Substitutions in an antibody Fv against a bacterial DUF7689 domain-containing protein

Target sequence: MESLVEVFGGLDYEPCGNNGLESGFEKIALYERDGRFEHAALQTSTGRWRSKMGEGPVIEHPSPESLADGMYGNPTILMRRRRG

Starting Fv: VH: EVQLVESGGGLVQPGGSLRLSCAASGFTIDDYMIHWVRQAPGKGLEWVAATLIFFDTSTYADSVKGRFTISADTSKNTAYLQMNSLRAEDTAVYYCARLDYRRHRYFDYWGQGTLVTVSS VL: DIQMTQSPSSLSASVGDRVTITCRASQSISSSLAWYQQKPGKAPKLLIYSATSLQSGVPSRFSGSRSGTDFTLTISSLQPEDFATYYCQQSSSGITFGQGTKVEIK

Folding the sequences together gives this model.
């Protein structure tokens, strides 16, 4: 089964240790449910986060944890890439 | 009905520039990856570039890095491929294709292609 | 880079024949392989994904199989509309296509 970790690794994201804004970087949070990663949230320039809820709406939320224990599980991996 | 329509191909001189469009209907492009794949006359398929529009991130084949830039306009549900410093070896039919990165990394829908000819 | 070696590069066959096309990956790609059909002047069309899964709307005469790094597309009884070029594609690391197999009328 293909994984979102592999998708974002192919887009030059690397694991990182915190969800704070870092100068020169942009971050995502990967949600794990039953050992599967099927959702990612995007950190915005203000430190808030956006999620595309499947084929539903884009929502903005204050942290990856604010969507925890939902249909996509919990945010267990953070990744970052250098802002282009 | 899911549809992708490329446009913007044509004849251009070496060193020139061209912008291709990929207009999508039947789906929202920021739900998917959009890829560009090209095919030189009589040759096979060659992957060129991809964008994950929601995340505003792109990746490129080595043969086009620094010359091609992929972008999108979600208000028009359209992706673009800006091609600069064109060479004869860039002559090809250019396809855009969608990929559901959450499920599979395979192209379930393709456009009809647009021909780019780079010649003196 | 993962290379996909497709064989044969062309073949001639008659309507009703069983046709077999092979792709070999240069390293393990698990089941991350797709097969496409392309007719002259047309875009590729997805036939098989995940090595063995038939795409919706594709006739059951098409099937895919895997043995290690060797992948096979089989057309059990060739029809007139099946004369085309076929490509495999890996998606384990980046995207790489095989060079194609042209299936022609004998």
């Amino acid at each position: 089964m293909e994984s979102l970790v592999e998708v974002f690794g192919g887009l030059d994201y690397e694991p990182c240790g915190n969800n704070g804004l870092e100068s020169g970087f942009e971050k995502i949070a990967l949600y794990e449910r039953d050992g599967r990663f099927e959702h990612a949230a995007l950190q915005t320039s203000t430190g808030r986060w956006r999620s595309k809820m499947g084929e539903g709406p884009v929502i903005e939320h204050p942290s990856p944890e604010s969507l925890a224990d939902g249909m996509y599980g919990n945010p267990t991996i953070l990744m970052r890439r250098r802002r282009g | 009905e899911v549809q992708l329509v490329e446009s913007g191909g044509g004849l251009v001189q070496p060193g020139g520039s061209l912008r291709l469009s990929c207009a999508a209907s039947g789906f929202t492009i920021d739900d998917y990856m959009i890829h560009w794949v090209r095919q030189a006359p009589g040759k096979g398929l060659e992957w060129v570039a991809a964008t994950l529009i929601f995340f505003d991130t792109s990746t490129y084949a080595d043969s086009v890095k620094g010359r091609f830039t992929i972008s999108a306009d979600t208000s028009k549900n359209t992706a673009y491929l800006q091609m600069n410093s064109l060479r004869a070896e860039d002559t090809a039919v250019y396809y855009c294709a969608r990929l559901d990165y959450r499920r599979h990394r395979y192209f379930d829908y393709w456009g009809q292609g647009t021909l780019v000819t780079v010649s003196s | 880079d993962i290379q996909m070696t497709q064989s044969p590069s062309s073949l001639s066959a008659s309507v009703g024949d069983r046709v077999t096309i092979t792709c070999r990956a240069s390293q393990s790609i698990s089941s991350s392989l797709a097969w496409y059909q392309q007719k002259p002047g047309k875009a590729p069309k997805l036939l098989i994904y995940s090595a063995t899964s038939l795409q919706s709307g594709v006739p059951s005469r098409f099937s895919g199989s895997r043995s290690g790094t060797d992948f096979t597309l089989t057309i059990s009884s060739l029809q007139p509309e099946d004369f085309a070029t076929y490509y495999c594609q890996q998606s384990s690391s980046g995207i790489t296509f095989g060079q194609g197999t042209k299936v022609e009328i004998k």

The site on the target comprised helical residues (L4, E6, V7, F8, G10, L11), strand residues (including I28, E38, A40, L42, R50 to K52, V58 and R81) and nearby loops. The starting Fv met it through all three heavy-chain CDRs. Numbering is sequential along each chain; antibody residues are marked heavy or light, and unmarked residues belong to the target.

All structures and binding changes were computational predictions, not experimental observations. Each candidate was compared with its parent, the best design up to that point.

(1) Heavy L52F seemed lower in predicted binding strength than the parent and was dropped. In CDR-H2, heavy L52 had rested against F8 and L11. The variant could not be placed reliably, so its contacts were unknown, but a rigid ring may have fitted this hydrophobic patch less well than leucine.

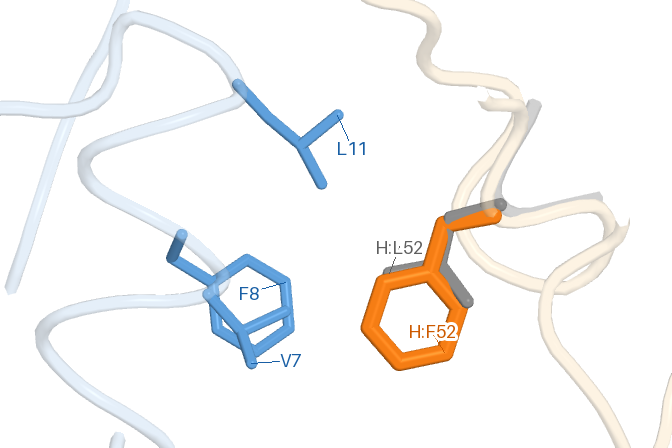
Heavy L52F beside target V7, F8 and L11, with the old side chain gray, the new one orange and target residues blue. Throughout, dashed lines are the polar contacts of just the one model drawn; some don't hold up in repeat predictions, and the text doesn't count them.

(2) Heavy T57D was predicted to associate less readily than the parent and was discarded. The CDR-H2 threonine had lain against Y13 and R81. Although aspartate might in principle pair with R81, no dependable binding arrangement emerged.

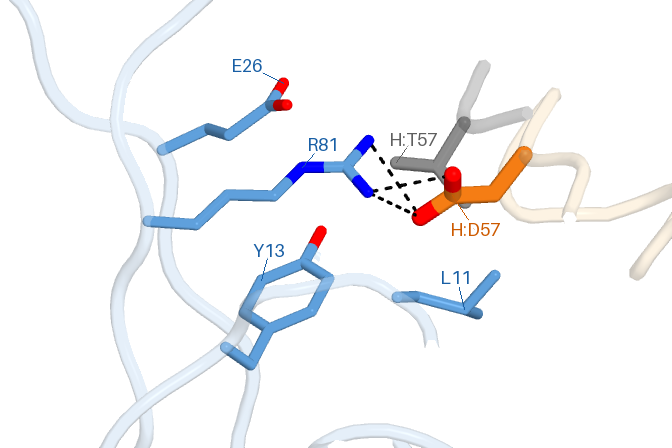
Heavy T57D with target L11, Y13, E26 and R81.

(3) For heavy L99M against the parent, the predicted binding advantage went to the variant, which became the new parent. Neither leucine nor methionine at this CDR-H3 position touched the target consistently. Contacts therefore did not explain the gain, though an indirect effect on the loop was possible.

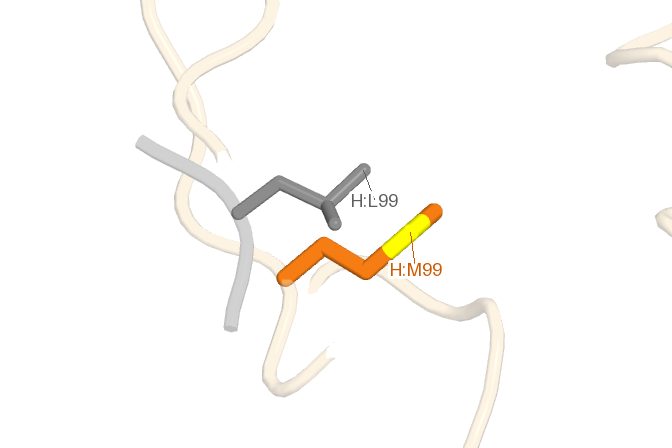
Heavy L99M, with no target residue near enough to be drawn.

(4) With heavy T57N, computed affinity worsened sharply, and the parent was retained. Heavy T57 now lay against L11 and Y13, whereas the variant's placement was uncertain. Since a neutral amide also fared poorly, charge alone was unlikely to explain the aspartate result.

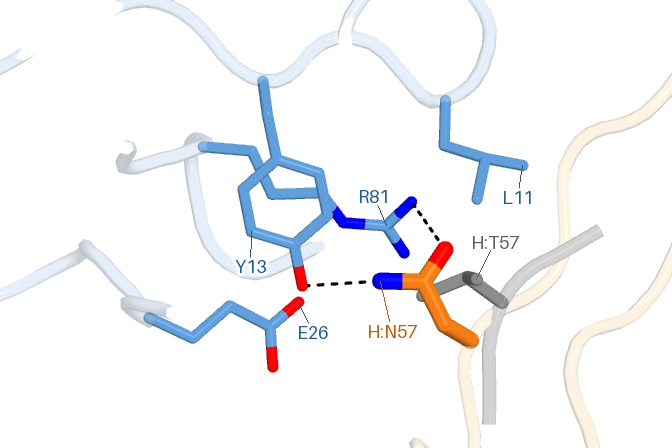
Heavy T57N with target L11, Y13, E26 and R81.

(5) Heavy T57A appeared higher in predicted binding strength than the parent and was carried forward. Alanine kept the contact with L11 and gave up that with Y13. A small nonpolar side chain may have let the loop settle beside L11 without a polar group to accommodate.

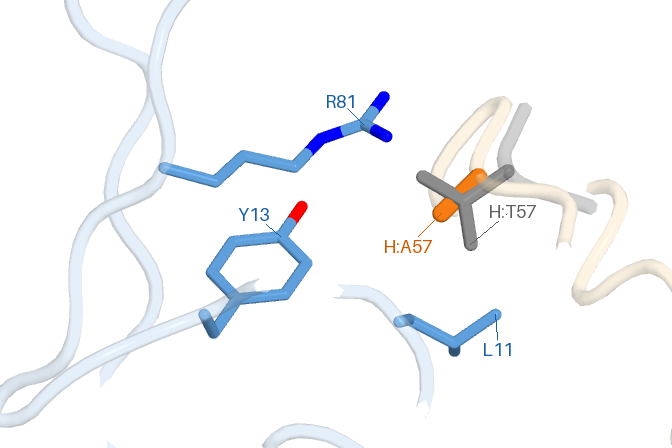
Heavy T57A with target L11, Y13 and R81.

(6) Heavy F54N was modelled as associating far less readily than the parent and was set aside. The CDR-H2 phenylalanine had covered R50, S51, K52 and V58, while asparagine only grazed L42. Heavy F55 gained a backbone hydrogen bond to R81, and heavy R102 shifted from E38 to F37. These changes apparently could not replace a broad ring lying against valine and the aliphatic stretches of arginine and lysine.

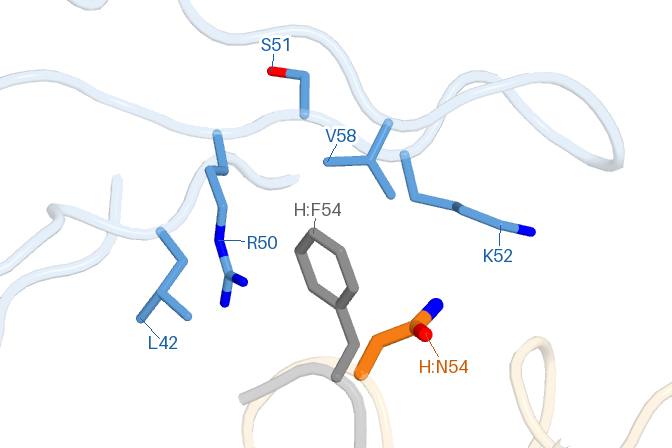
Heavy F54N with target L42, R50, S51, K52 and V58.

(7) Between heavy F55P and the parent, predicted binding favored the parent by a wide margin. Heavy F55 had nestled among F8, I28, A40 and L42, and the variant had no trustworthy placement. Proline probably could not fill this hydrophobic pocket, and may also have distorted CDR-H2.

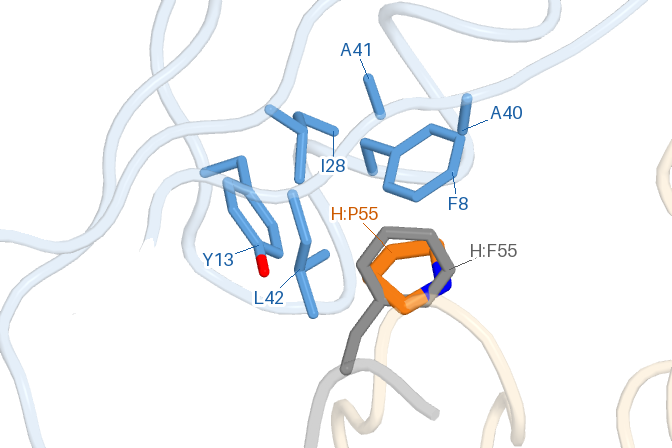
Heavy F55P with target F8, Y13, I28, A40, A41 and L42.

(8) With heavy L52Q, predicted affinity worsened, and the substitution was not kept. Glutamine lost the leucine's contact with F8 and only brushed L11. Heavy A57 gained contacts with Y13 and R81, but heavy D56 lost a backbone hydrogen bond to R81 and heavy R102 left E38. A polar amide seemed a poor match for the nonpolar patch.

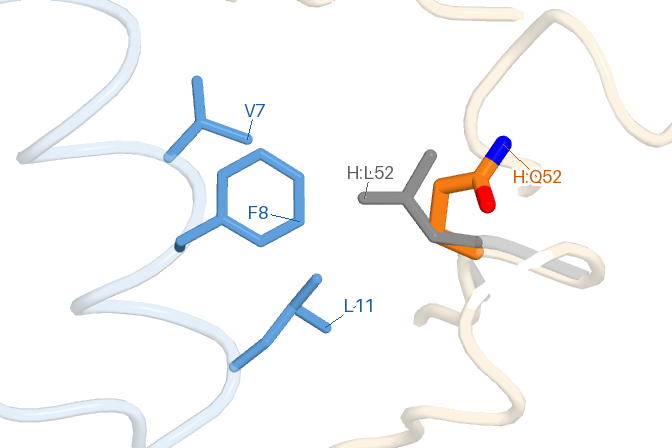
Heavy L52Q with target V7, F8 and L11.

(9) Heavy T28D together with light I95Y gave higher predicted binding strength than the parent, and both were carried forward. In CDR-H1, the threonine had made no lasting contact, whereas heavy D28 formed a salt bridge with K52, also the partner of heavy D31. Light position 95, in CDR-L3, had no consistent target contact before or after. The new charge pair was a plausible cause, but neither substitution was tested alone.

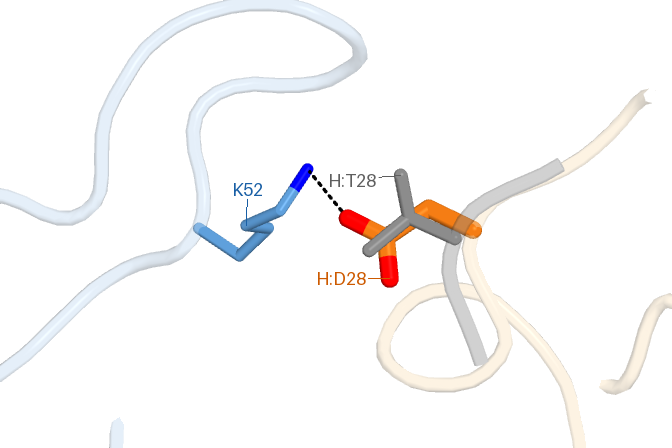
Heavy T28D with target K52.

(10) Heavy A57Q was expected to associate less readily than the parent and was rejected. Alanine had touched only L11; glutamine also reached Y13 and R81, and hydrogen-bonded to both and to E26. Meanwhile, heavy T59 lost its hydrogen bond to the G10 backbone. The longer side chain may have displaced the loop, or its new bonds may not have repaid the cost of shedding water.

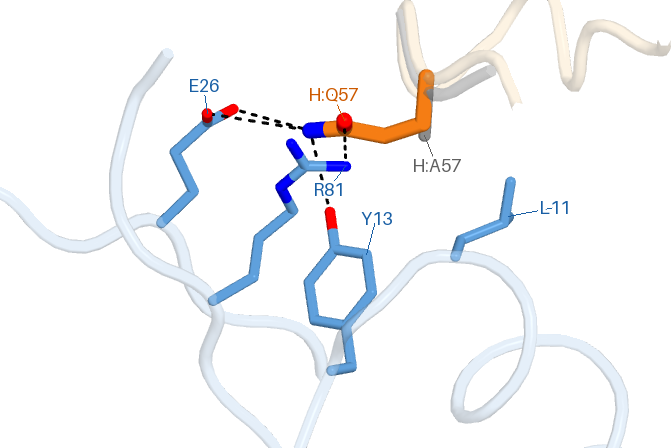
Heavy A57Q with target L11, Y13, E26 and R81.

(11) In the comparison of heavy R102S with the parent, the predicted binding advantage stayed with the parent. The CDR-H3 arginine had lain against E38, while serine met F37 instead. Heavy R105 exchanged its E2 contacts for a hydrogen bond to S3, and heavy D31 gained contact with G54. A long, positive side chain plausibly suited the acidic E38 better, although the rearrangement may also have contributed.

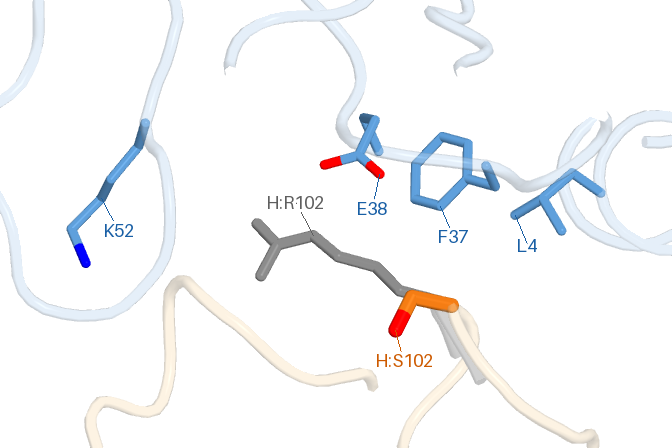
Heavy R102S with target L4, F37, E38 and K52.

(12) With heavy D56S, computed affinity was roughly maintained, and the parent stood. The CDR-H2 aspartate had only skimmed R81, while serine hydrogen-bonded to it through the backbone. Such a bond needs no particular side chain, and the negative charge appeared dispensable.

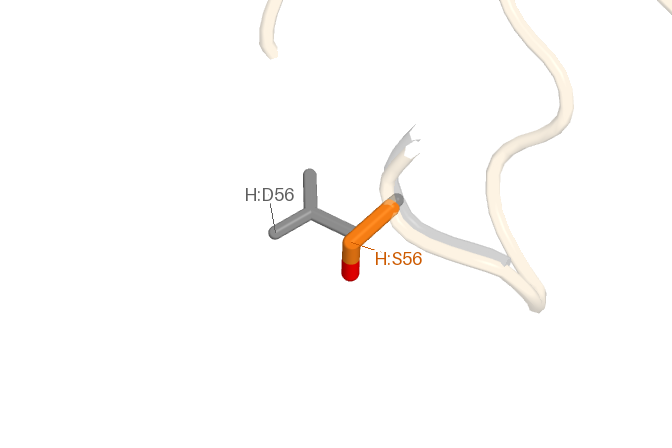
Heavy D56S, with no target residue near enough to be drawn.

(13) Heavy R105H seemed about level with the parent in predicted binding strength and was not adopted. The CDR-H3 arginine had touched E2, E6 and V7, with a backbone hydrogen bond to E2 and a salt bridge to E6. Histidine touched only S3 and V7. The salt bridge apparently contributed little on balance, as is common for charge pairs exposed to water.

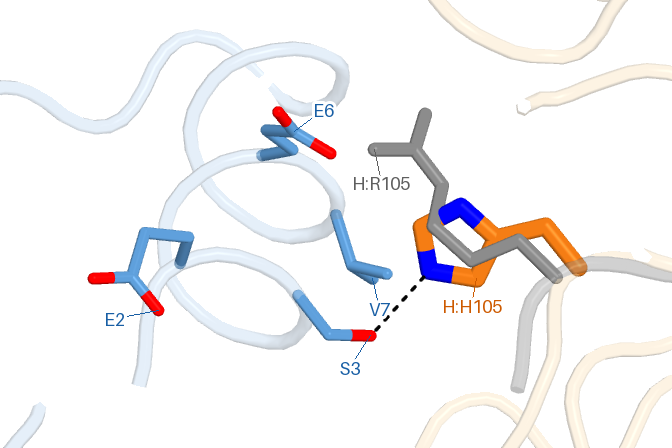
Heavy R105H with target E2, S3, E6 and V7.

(14) Heavy L52H was predicted to associate much less readily than the parent and was dropped. Histidine lost F8 and kept only marginal contact with L11. The salt bridge from heavy D31 to K52 also disappeared, as did the hydrogen bonds from heavy T59 to G10 and heavy R105 to E2. Together with the phenylalanine and glutamine results, this suggested that both the shape and the nonpolar character of leucine mattered.

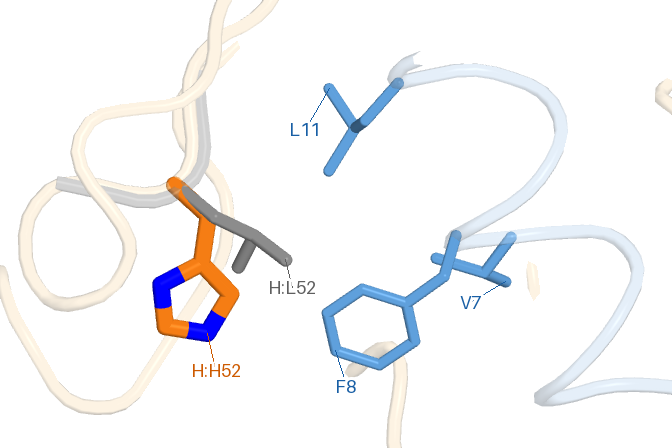
Heavy L52H with target V7, F8 and L11.

(15) For heavy F55I combined with heavy R105Y, the parent held a large advantage in predicted binding, and neither was kept. The phenylalanine had occupied the pocket of F8, I28, A40 and L42, and the arginine had met E2, E6 and V7. The variant could not be positioned with confidence. Earlier results at these positions made the lost phenylalanine the likelier cause, but the two effects were not separated.

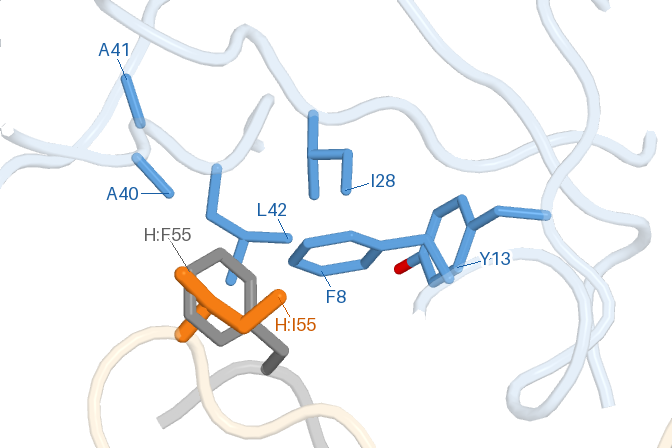
Heavy F55I with target F8, Y13, I28, A40, A41 and L42.

(16) With heavy H104R, predicted affinity was essentially maintained, and the parent was retained. The CDR-H3 histidine had made only glancing contact with E2, and arginine found no stable partner. Heavy R105 lost its backbone hydrogen bond to E2. Extra positive charge at this peripheral position brought no evident benefit.

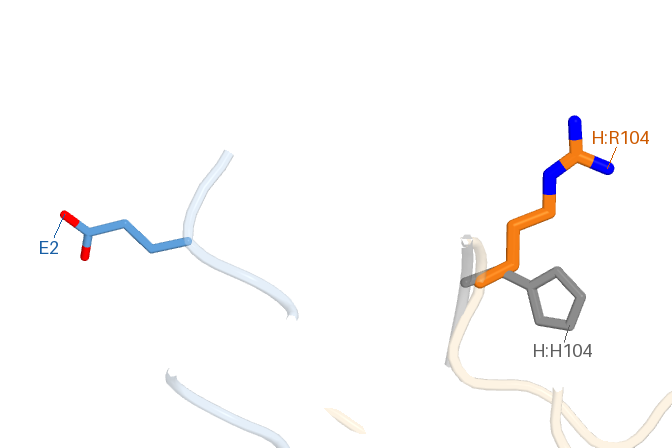
Heavy H104R with target E2.

The best design overall was candidate 9, carrying heavy T28D, T57A and L99M and light I95Y. Its predicted binding was far better than that of the starting Fv, and its modelled interface was of moderate confidence.

Final Fv: VH: EVQLVESGGGLVQPGGSLRLSCAASGFDIDDYMIHWVRQAPGKGLEWVAATLIFFDASTYADSVKGRFTISADTSKNTAYLQMNSLRAEDTAVYYCARMDYRRHRYFDYWGQGTLVTVSS VL: DIQMTQSPSSLSASVGDRVTITCRASQSISSSLAWYQQKPGKAPKLLIYSATSLQSGVPSRFSGSRSGTDFTLTISSLQPEDFATYYCQQSSSGYTFGQGTKVEIK

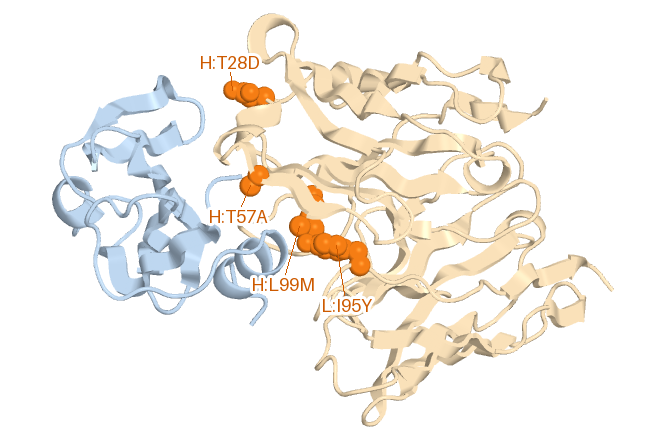
The whole final complex, with the target pale blue, the Fv pale orange and side chains that differ from the start as orange spheres.

For this target, the predictions favored a hydrophobic core supplied by CDR-H2: leucine at heavy 52 against F8 and L11, phenylalanine at heavy 54 across R50 to K52 and V58, and phenylalanine at heavy 55 among F8, I28, A40 and L42. Small, nonpolar alanine was preferred at heavy 57. Heavy M33 and T59 against L11, and heavy Y101 against L4, V7 and F8, extended this surface but were never varied.

Around that core, the favored design placed acidic residues at heavy 28 and 31 beside K52, and arginines at heavy 102 and 103 beside E38; of these, only heavy 102 was tested alone. Methionine at heavy 99 helped without a consistent target contact, while heavy 56, 104 and 105 each tolerated a single substitution. The predictions argued against rings or polar groups at heavy 52, removing either CDR-H2 phenylalanine, shortening heavy R102 to serine, and placing acids or amides at heavy 57, even when they added hydrogen bonds.